Designing a minibinder against a universal stress protein

The target was a universal stress protein from a bacterium of the FCB group, possibly a single domain of the full protein. Its site combined a helical stretch bearing exposed hydrophobic side chains, an adjacent strand, and a charged helix beyond it. The binder was a helical miniprotein of 92 residues.

Target sequence: MFDKILFADDLSKRALKAMKVALDLARKYDAELIILNVREDFLNKDEMVMLRVGVSDFQKEMKEKAIAVRRKIEDDIKSLKAQDIKYQILLQEGKPADEIINTARERDIDLIVVGTHGTSILKGKLYGSIAKAVVSDAGRNVLAVWTEE

Starting binder: SQKEKEKLIKKIVKNLFAMDKSGFEPSHSVAKKVLSIVKEEEMLIAFLRELKKYAKEVGNEEYYRRVLKKLARVAKKKDEKAYKIVKEFLNQ

A model of the two together, with the target as the first chain:
Amino acid sequence: MFDKILFADDLSKRALKAMKVALDLARKYDAELIILNVREDFLNKDEMVMLRVGVSDFQKEMKEKAIAVRRKIEDDIKSLKAQDIKYQILLQEGKPADEIINTARERDIDLIVVGTHGTSILKGKLYGSIAKAVVSDAGRNVLAVWTEE
Amino acid sequence: SQKEKEKLIKKIVKNLFAMDKSGFEPSHSVAKKVLSIVKEEEMLIAFLRELKKYAKEVGNEEYYRRVLKKLARVAKKKDEKAYKIVKEFLNQ
Repeated sequence: MFDKILFADDLSKRALKAMKVALDLARKYDAELIILNVREDFLNKDEMVMLRVGVSDFQKEMKEKAIAVRRKIEDDIKSLKAQDIKYQILLQEGKPADEIINTARERDIDLIVVGTHGTSILKGKLYGSIAKAVVSDAGRNVLAVWTEE
Repeated sequence: SQKEKEKLIKKIVKNLFAMDKSGFEPSHSVAKKVLSIVKEEEMLIAFLRELKKYAKEVGNEEYYRRVLKKLARVAKKKDEKAYKIVKEFLNQ
């Protein structure tokens, strides 16, 4: 049923519940799993940060962030005892909802898995703006994993 | 000035390749931002020429082509002139 699954991982503790669901589904369907983390470190302001830093400093910062992200994802998978799953980690710089939606289209993703809960500071909202945008605009199957504590 | 534009283009190109070395895939958001900066046709052509030149210098023409493909995808929806220019570079 699902051959290609995309899990959007924001690296939060609540994302672990959604990660477990994505890993279980990938195992069940023998699916290709892409774990996508989108960083908004250099494009989130009117001033483009990459224009003002030296190339050496930029590369160092990007590499440090990439190492930290990959380690966190790998540690999370290990904590879920799912190292047997074949997965690919994909890192992108940009706006999370946009990159999730565009990656899903370009890679012909059959199912997008996102966590719904992560807005503990935004009382009155049951799920984050990223999950809402992905459900609304992806144009394909989205599994929104409820992460209420 | 023209000299400032050339300096900006070179810095953008170098930082794009630094992102690749750090393990980041070309993204829609970065491609969209680049196209907004090199909006004018002459500046876009200069950027694409520098991108190609630098890719050859560092021996990474595969990444050059991945960036071009992302730029084309972003441009196809929003800027037909930019799309055609990027496609011509893809066909080289």

All structures and binding outcomes here were computed, and none was measured. The binder's first helix lay along target Met50, Leu51, Val55 and Phe58, and the following loop ran beside the target strand from Leu90 to Glu93. The binder's second helix began near target Glu99, while its fourth approached target Arg105 and Glu106. Each trial altered the current lead, initially the starting binder, and was compared with it.

Trial 1, Gly23Ala/Lys33Met, greatly reduced predicted binding. In the binder's loop, Gly23 had made a backbone hydrogen bond to target Arg70, while Lys33 in the second helix had rested on target Leu43 and Met48. The variant could not be placed reliably. Glycine permits turns that alanine strains, but either change could have been responsible.

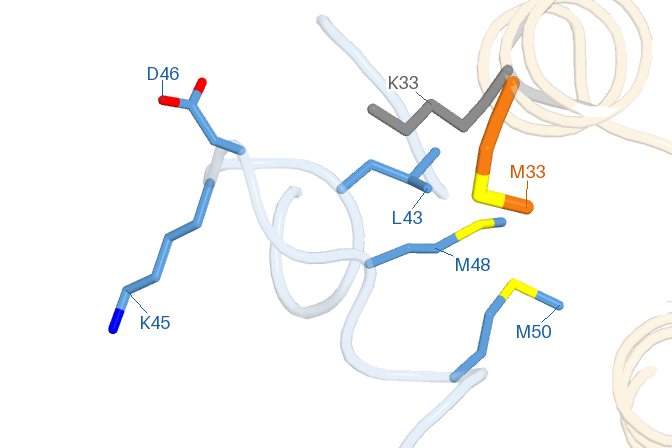
Lys33Met overlaid on the earlier pose near target Leu43, Met48 and Met50, with the old side chain gray, the new one orange and target residues blue. In every panel, a dashed line is a polar contact in that particular model; the discussion ignores those that don't recur across predictions.

In trial 2, Phe24Arg was expected to hurt badly. The loop's phenylalanine had nestled among target Arg39, Met62, Ala66, Leu91 and Gln92, and with arginine no dependable pose emerged. A positive charge probably suited neither the hydrophobic surroundings nor the nearby target Arg39.

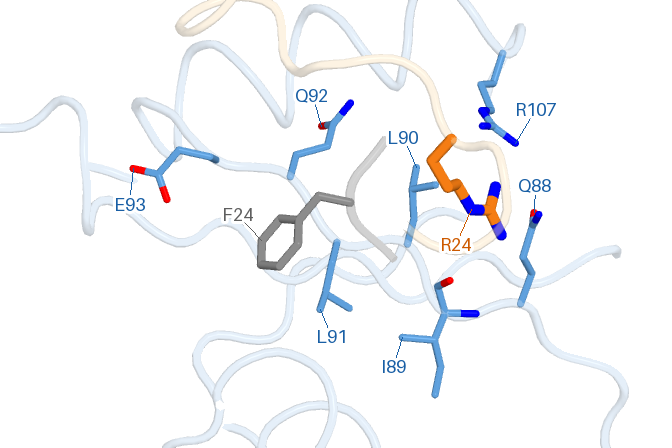
Phe24Arg overlaid on the earlier pose, with target Leu91, Gln92 and Glu93.

Phe24Met, in trial 3, also brought a large drop in predicted binding and left the pose uncertain. Methionine is hydrophobic but flexible, so this pocket seemed to need the breadth and rigidity of a ring as well.

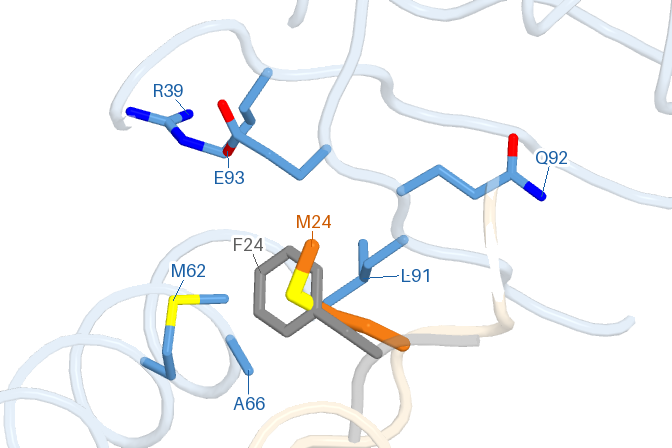
Phe24Met with target Arg39, Met62, Ala66 and Leu91.

Trial 4 introduced Met19Ile/Glu25Tyr, which was expected to reduce affinity sharply. Met19, in the first helix, had touched target Phe58, Met62 and Glu93. The loop's Glu25 had lain against target Leu90 and hydrogen bonded to target Leu91, backbone to backbone. The variant had no convincing placement, leaving the cause unresolved.

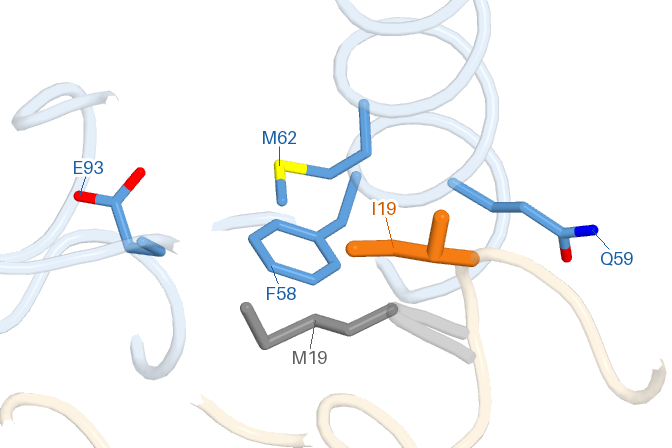
Met19Ile overlaid on the earlier pose beside target Phe58, Met62 and Glu93.

With Ile12Lys/Lys33Val in trial 5, predicted binding was much reduced. Ile12 in the first helix had contacted target Leu51; lysine kept that contact and added a hydrogen bond to the target Met50 backbone. Val33 met target Met50 and Leu51 instead of Leu43 and Met48. However, the pose shifted and binder Lys11 lost its hold on target Leu51, so the new contacts may have reflected a poorer seating.

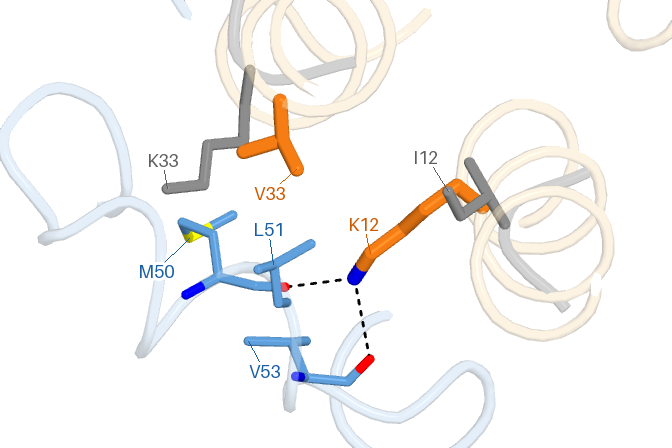
Ile12Lys/Lys33Val near target Met50, Leu51 and Val53, with the old binder overlaid on the new pose.

Trial 6 tested Met19Tyr/Ser29His, which was expected to hurt considerably. Tyr19 kept the methionine's partners, reached target Met50 and hydrogen bonded to target Glu93. At the start of the second helix, Ser29 had bonded through its side chain to target Glu99 and the Lys95 backbone. Histidine lost those bonds, though the backbone link to target Glu99 survived. That loss plausibly outweighed the tyrosine's gains.

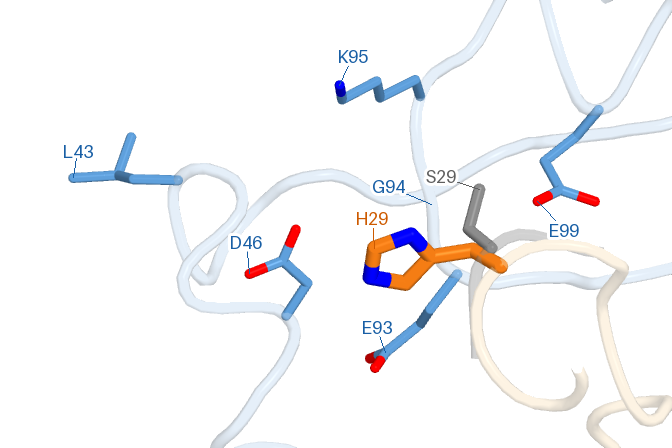
Ser29His with target Gly94, Lys95 and Glu99.

Phe24Trp, in trial 7, was expected to enhance affinity. Tryptophan retained target Arg39, Met62, Leu91 and Gln92, traded Ala66 for Phe42 and Glu93, and hydrogen bonded to the target Met62 backbone. Its larger ring probably filled the pocket better, and its ring NH offered a donor that phenylalanine lacks. This variant became the current lead.

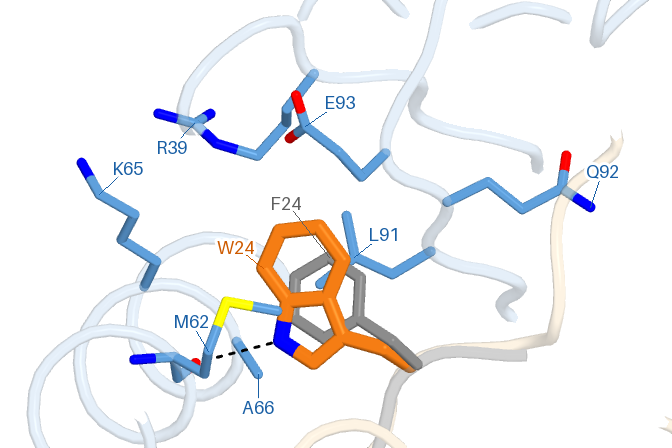
Phe24Trp among target Arg39, Met62, Leu91 and Gln92.

In trial 8, Lys14Leu left predicted binding essentially unchanged. Both side chains touched target Val55 from the first helix, suggesting that lysine's hydrocarbon stem already supplied what this contact needed. The change was not kept.

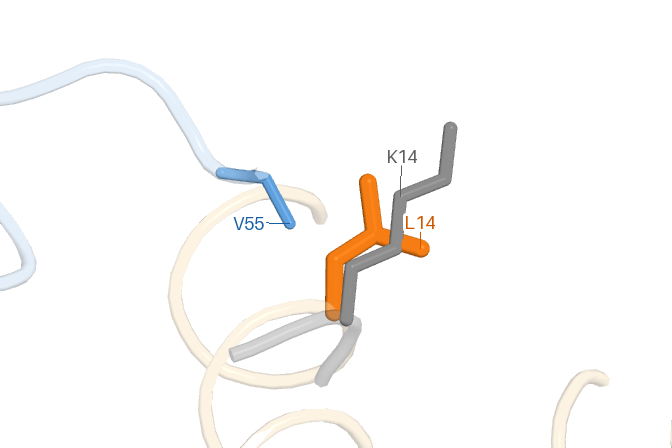
Lys14Leu beside target Val55.

Trial 9 paired Ile12Val/Asn15Leu, and predicted binding was improved. Val12 gave up target Leu51 and only grazed Met50. Asn15 had touched target Phe58 and hydrogen bonded to the backbones of Met50 and Val53; leucine exchanged those bonds for packing against target Val55 and Phe58. Binder Lys7 and Leu8 also settled onto target Leu51. Better hydrophobic matching along the first helix was a likely explanation, though neither change was tested alone. Both joined Trp24 in the current lead.

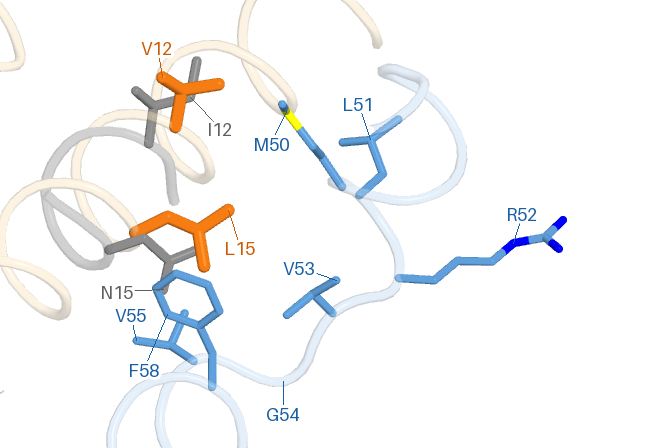
Ile12Val/Asn15Leu with target Met50, Leu51, Val55 and Phe58.

Leu8Gln/Ala18Tyr, in trial 10, was expected to reduce affinity. Leu8 had covered target Glu47 and Leu51, whereas the polar glutamine touched Val49 instead. Ala18 had sat against target Phe58 and Gln59; tyrosine bonded to the Gln59 backbone but lost Phe58. Together they appeared to loosen the first helix's hydrophobic packing.

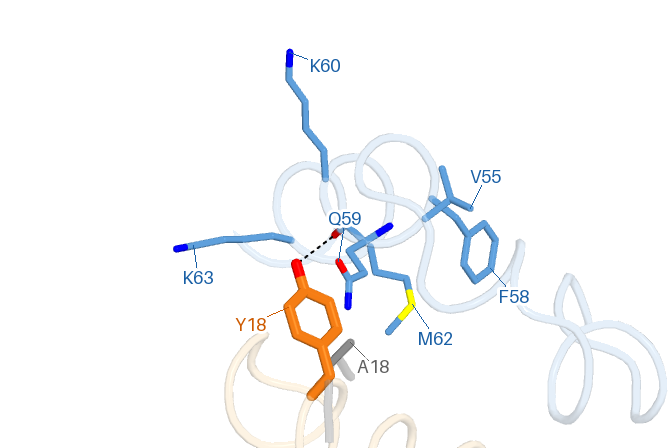
Ala18Tyr near target Phe58, Gln59 and Met62.

For Ser27Pro/Lys77Gln in trial 11, predicted binding was reduced. The loop's Ser27 had touched target Gln92 and bonded to the Glu93 backbone, while proline, which cannot donate a hydrogen bond, met only target Leu43. In the fourth helix, Gln77 removed a like charge near target Arg105 but found no lasting partner. Any relief from repulsion apparently failed to offset the disturbed loop.

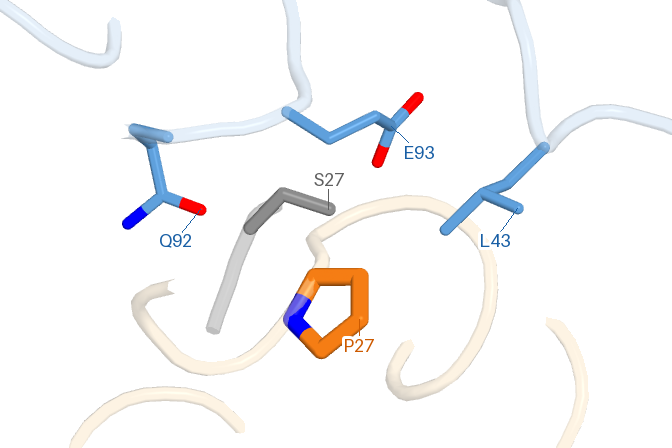
Ser27Pro with target Leu43, Gln92 and Glu93, the old binder overlaid on the new pose.

Trial 12, Ser29Arg/Ile37Arg, was expected to hurt severely. Arg29 formed a salt bridge with target Glu93 but lost the serine's side-chain bonds to target Lys95 and Glu99. Further along the second helix, Ile37 had packed against target Met50, whereas Arg37 made no persistent contact. The salt bridge seemed a poor exchange for these close-fitting interactions.

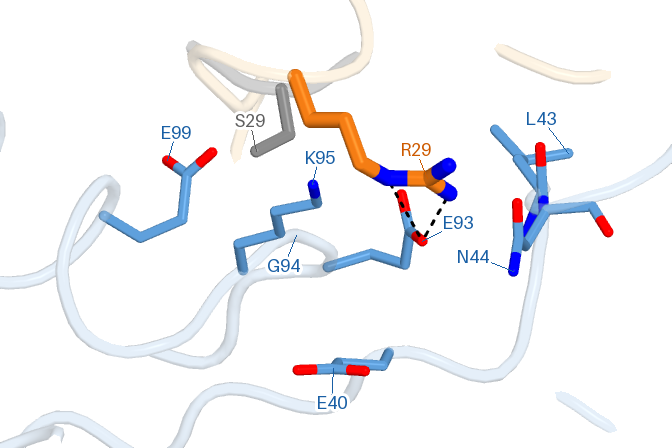
Ser29Arg with target Glu93, Gly94, Lys95 and Glu99.

In trial 13, Trp24Val/Lys77Ser lowered predicted binding. Valine reached only target Met62 and Gln92, losing the rest of the pocket and the tryptophan's hydrogen bond. Ser77 removed the charge near target Arg105 without forming a contact. The underfilled pocket was the likelier cause, given the earlier single changes there.

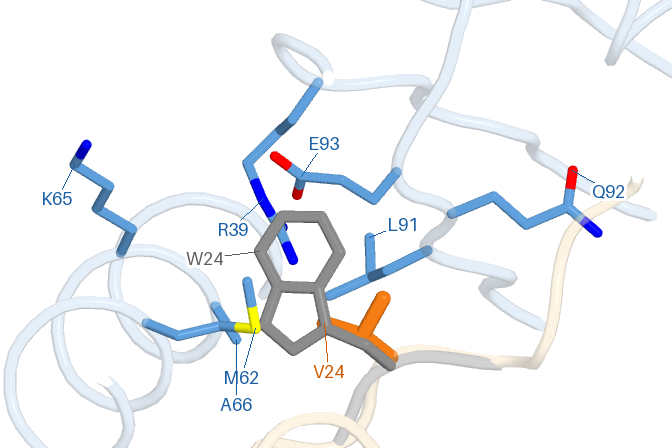
Trp24Val with target Arg39, Met62, Leu91 and Gln92.

Met19Pro/Arg73Lys, in trial 14, was expected to reduce affinity greatly. In the current lead Met19 spanned target Leu43, Phe58 and Met62, but proline kept only Met62 and may also have distorted the helix. In the fourth helix, Arg73 had leaned on target Glu106; lysine formed a salt bridge with it and touched target Asn102, evidently without compensating.

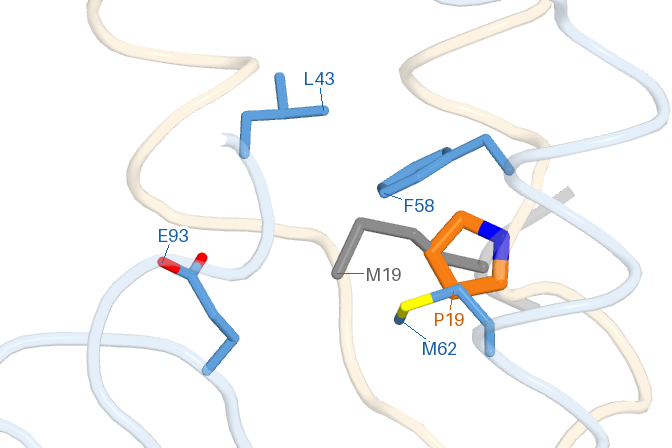
Met19Pro near target Leu43, Phe58 and Met62.

Trial 15 brought Ala18Asn/Met19Phe, and predicted binding fell steeply. Asn18 kept the alanine's contacts and bonded to the target Val55 backbone. Phe19 retained target Phe58 and Met62 while exchanging Leu43 for Phe42. Binder Lys21 and Lys33 lost contact with target Gln59 and Met50, respectively, but these modest differences did not explain so large a drop.

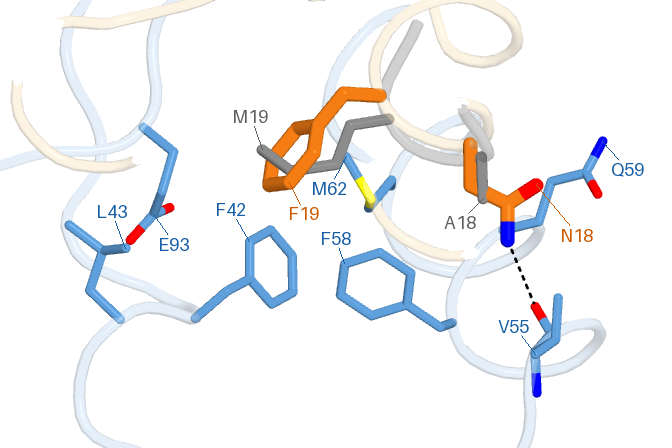
Ala18Asn/Met19Phe with target Phe42, Leu43, Val55 and Phe58.

Pro26Lys, in trial 16, was expected to hurt substantially. The proline's backbone had hydrogen bonded to target Gln92, whereas lysine had no stable contact, and binder Ser22 lost its bond to the target Gln59 backbone. Since lysine has the same backbone carbonyl, proline's value probably lay in holding the loop in shape.

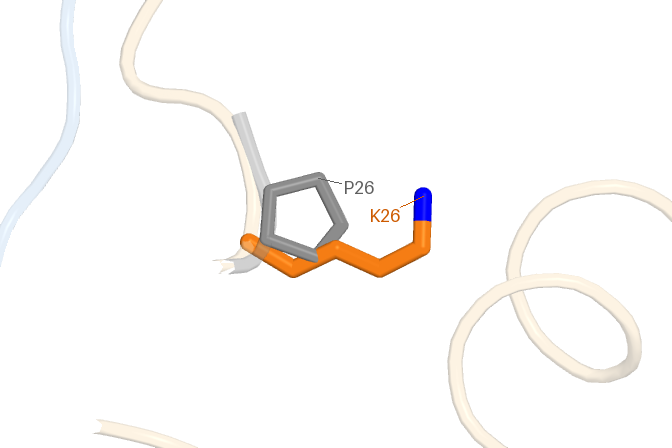
Pro26Lys, with no target residue close enough to be drawn.

With Met19Gln/Glu25Asp in trial 17, predicted binding was greatly reduced, and no trustworthy pose remained. Glutamine put a polar group where methionine had met target Leu43, Phe58 and Met62. Aspartate shortened the side chain that had lain on target Leu90 and is less inclined to strand geometry. Either could have contributed.

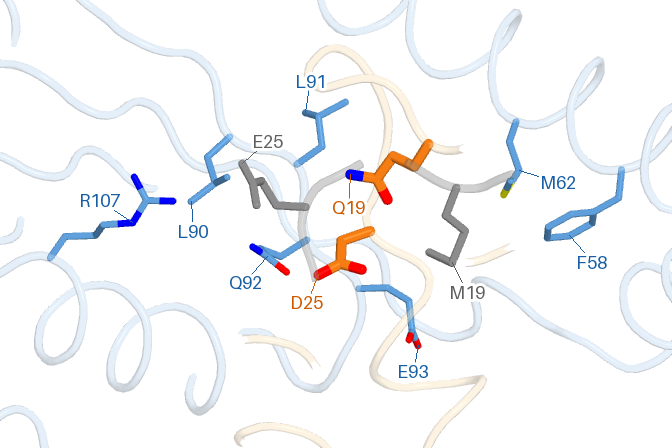
Met19Gln/Glu25Asp with target Phe58, Met62, Leu90 and Leu91.

Trial 18, Ser22Thr/Trp24Phe, was expected to reduce affinity. At the end of the first helix, threonine kept the serine's packing on target Met62 and Lys63 but touched Gln59 without bonding to its backbone. Phe24 lost target Lys65 and the hydrogen bond to Met62. This agreed with the earlier preference for tryptophan, although threonine may have shared the cost.

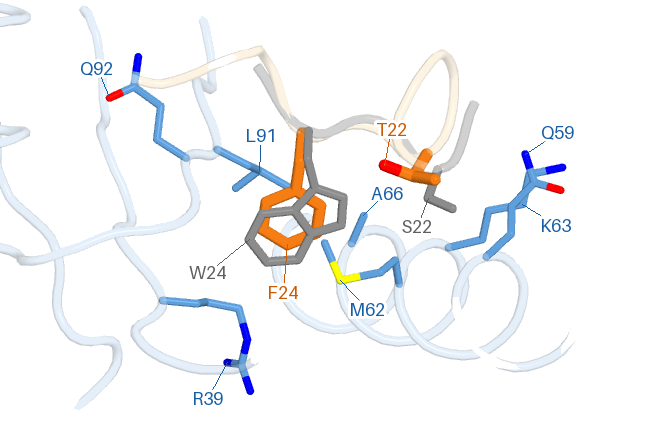
Ser22Thr/Trp24Phe with target Arg39, Gln59, Met62 and Lys63.

The best design overall came from trial 9 and carried Ile12Val/Asn15Leu/Phe24Trp. Its predicted binding was greatly improved over the start, and its interface was modelled with confidence.

Final binder: SQKEKEKLIKKVVKLLFAMDKSGWEPSHSVAKKVLSIVKEEEMLIAFLRELKKYAKEVGNEEYYRRVLKKLARVAKKKDEKAYKIVKEFLNQ

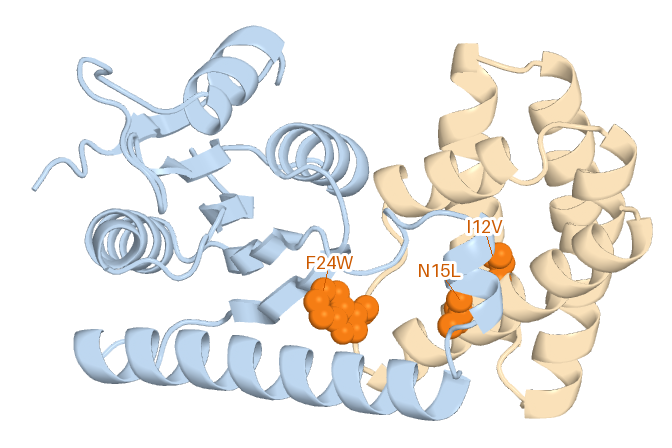
The final complex, with the target pale blue, the binder pale orange and side chains that differ from the start as orange spheres.

The predictions favored a large aromatic residue at binder position 24, best of all tryptophan, lying between target Arg39, Met62 and Leu91 and bonding to the Met62 backbone. They also favored a hydrophobic first helix against target Leu51, Val55 and Phe58, with Leu8, the Val12 and Leu15 pair, a small Ala18 and a flexible Met19. Every replacement of Met19 fared far worse, though always alongside another change. Binder position 14 accepted lysine or leucine.

Along the target strand, the predictions favored keeping the binder loop's shape and hydrogen bonds, most clearly through Pro26 and, on evidence from paired changes, through Gly23, Glu25 and Ser27. They likewise pointed to a small hydroxyl side chain at binder position 29, facing target Lys95 and Glu99. The changes to avoid were those that shrank or charged the residue at position 24, loosened the loop, or traded snug packing and serine hydrogen bonds for a new salt bridge.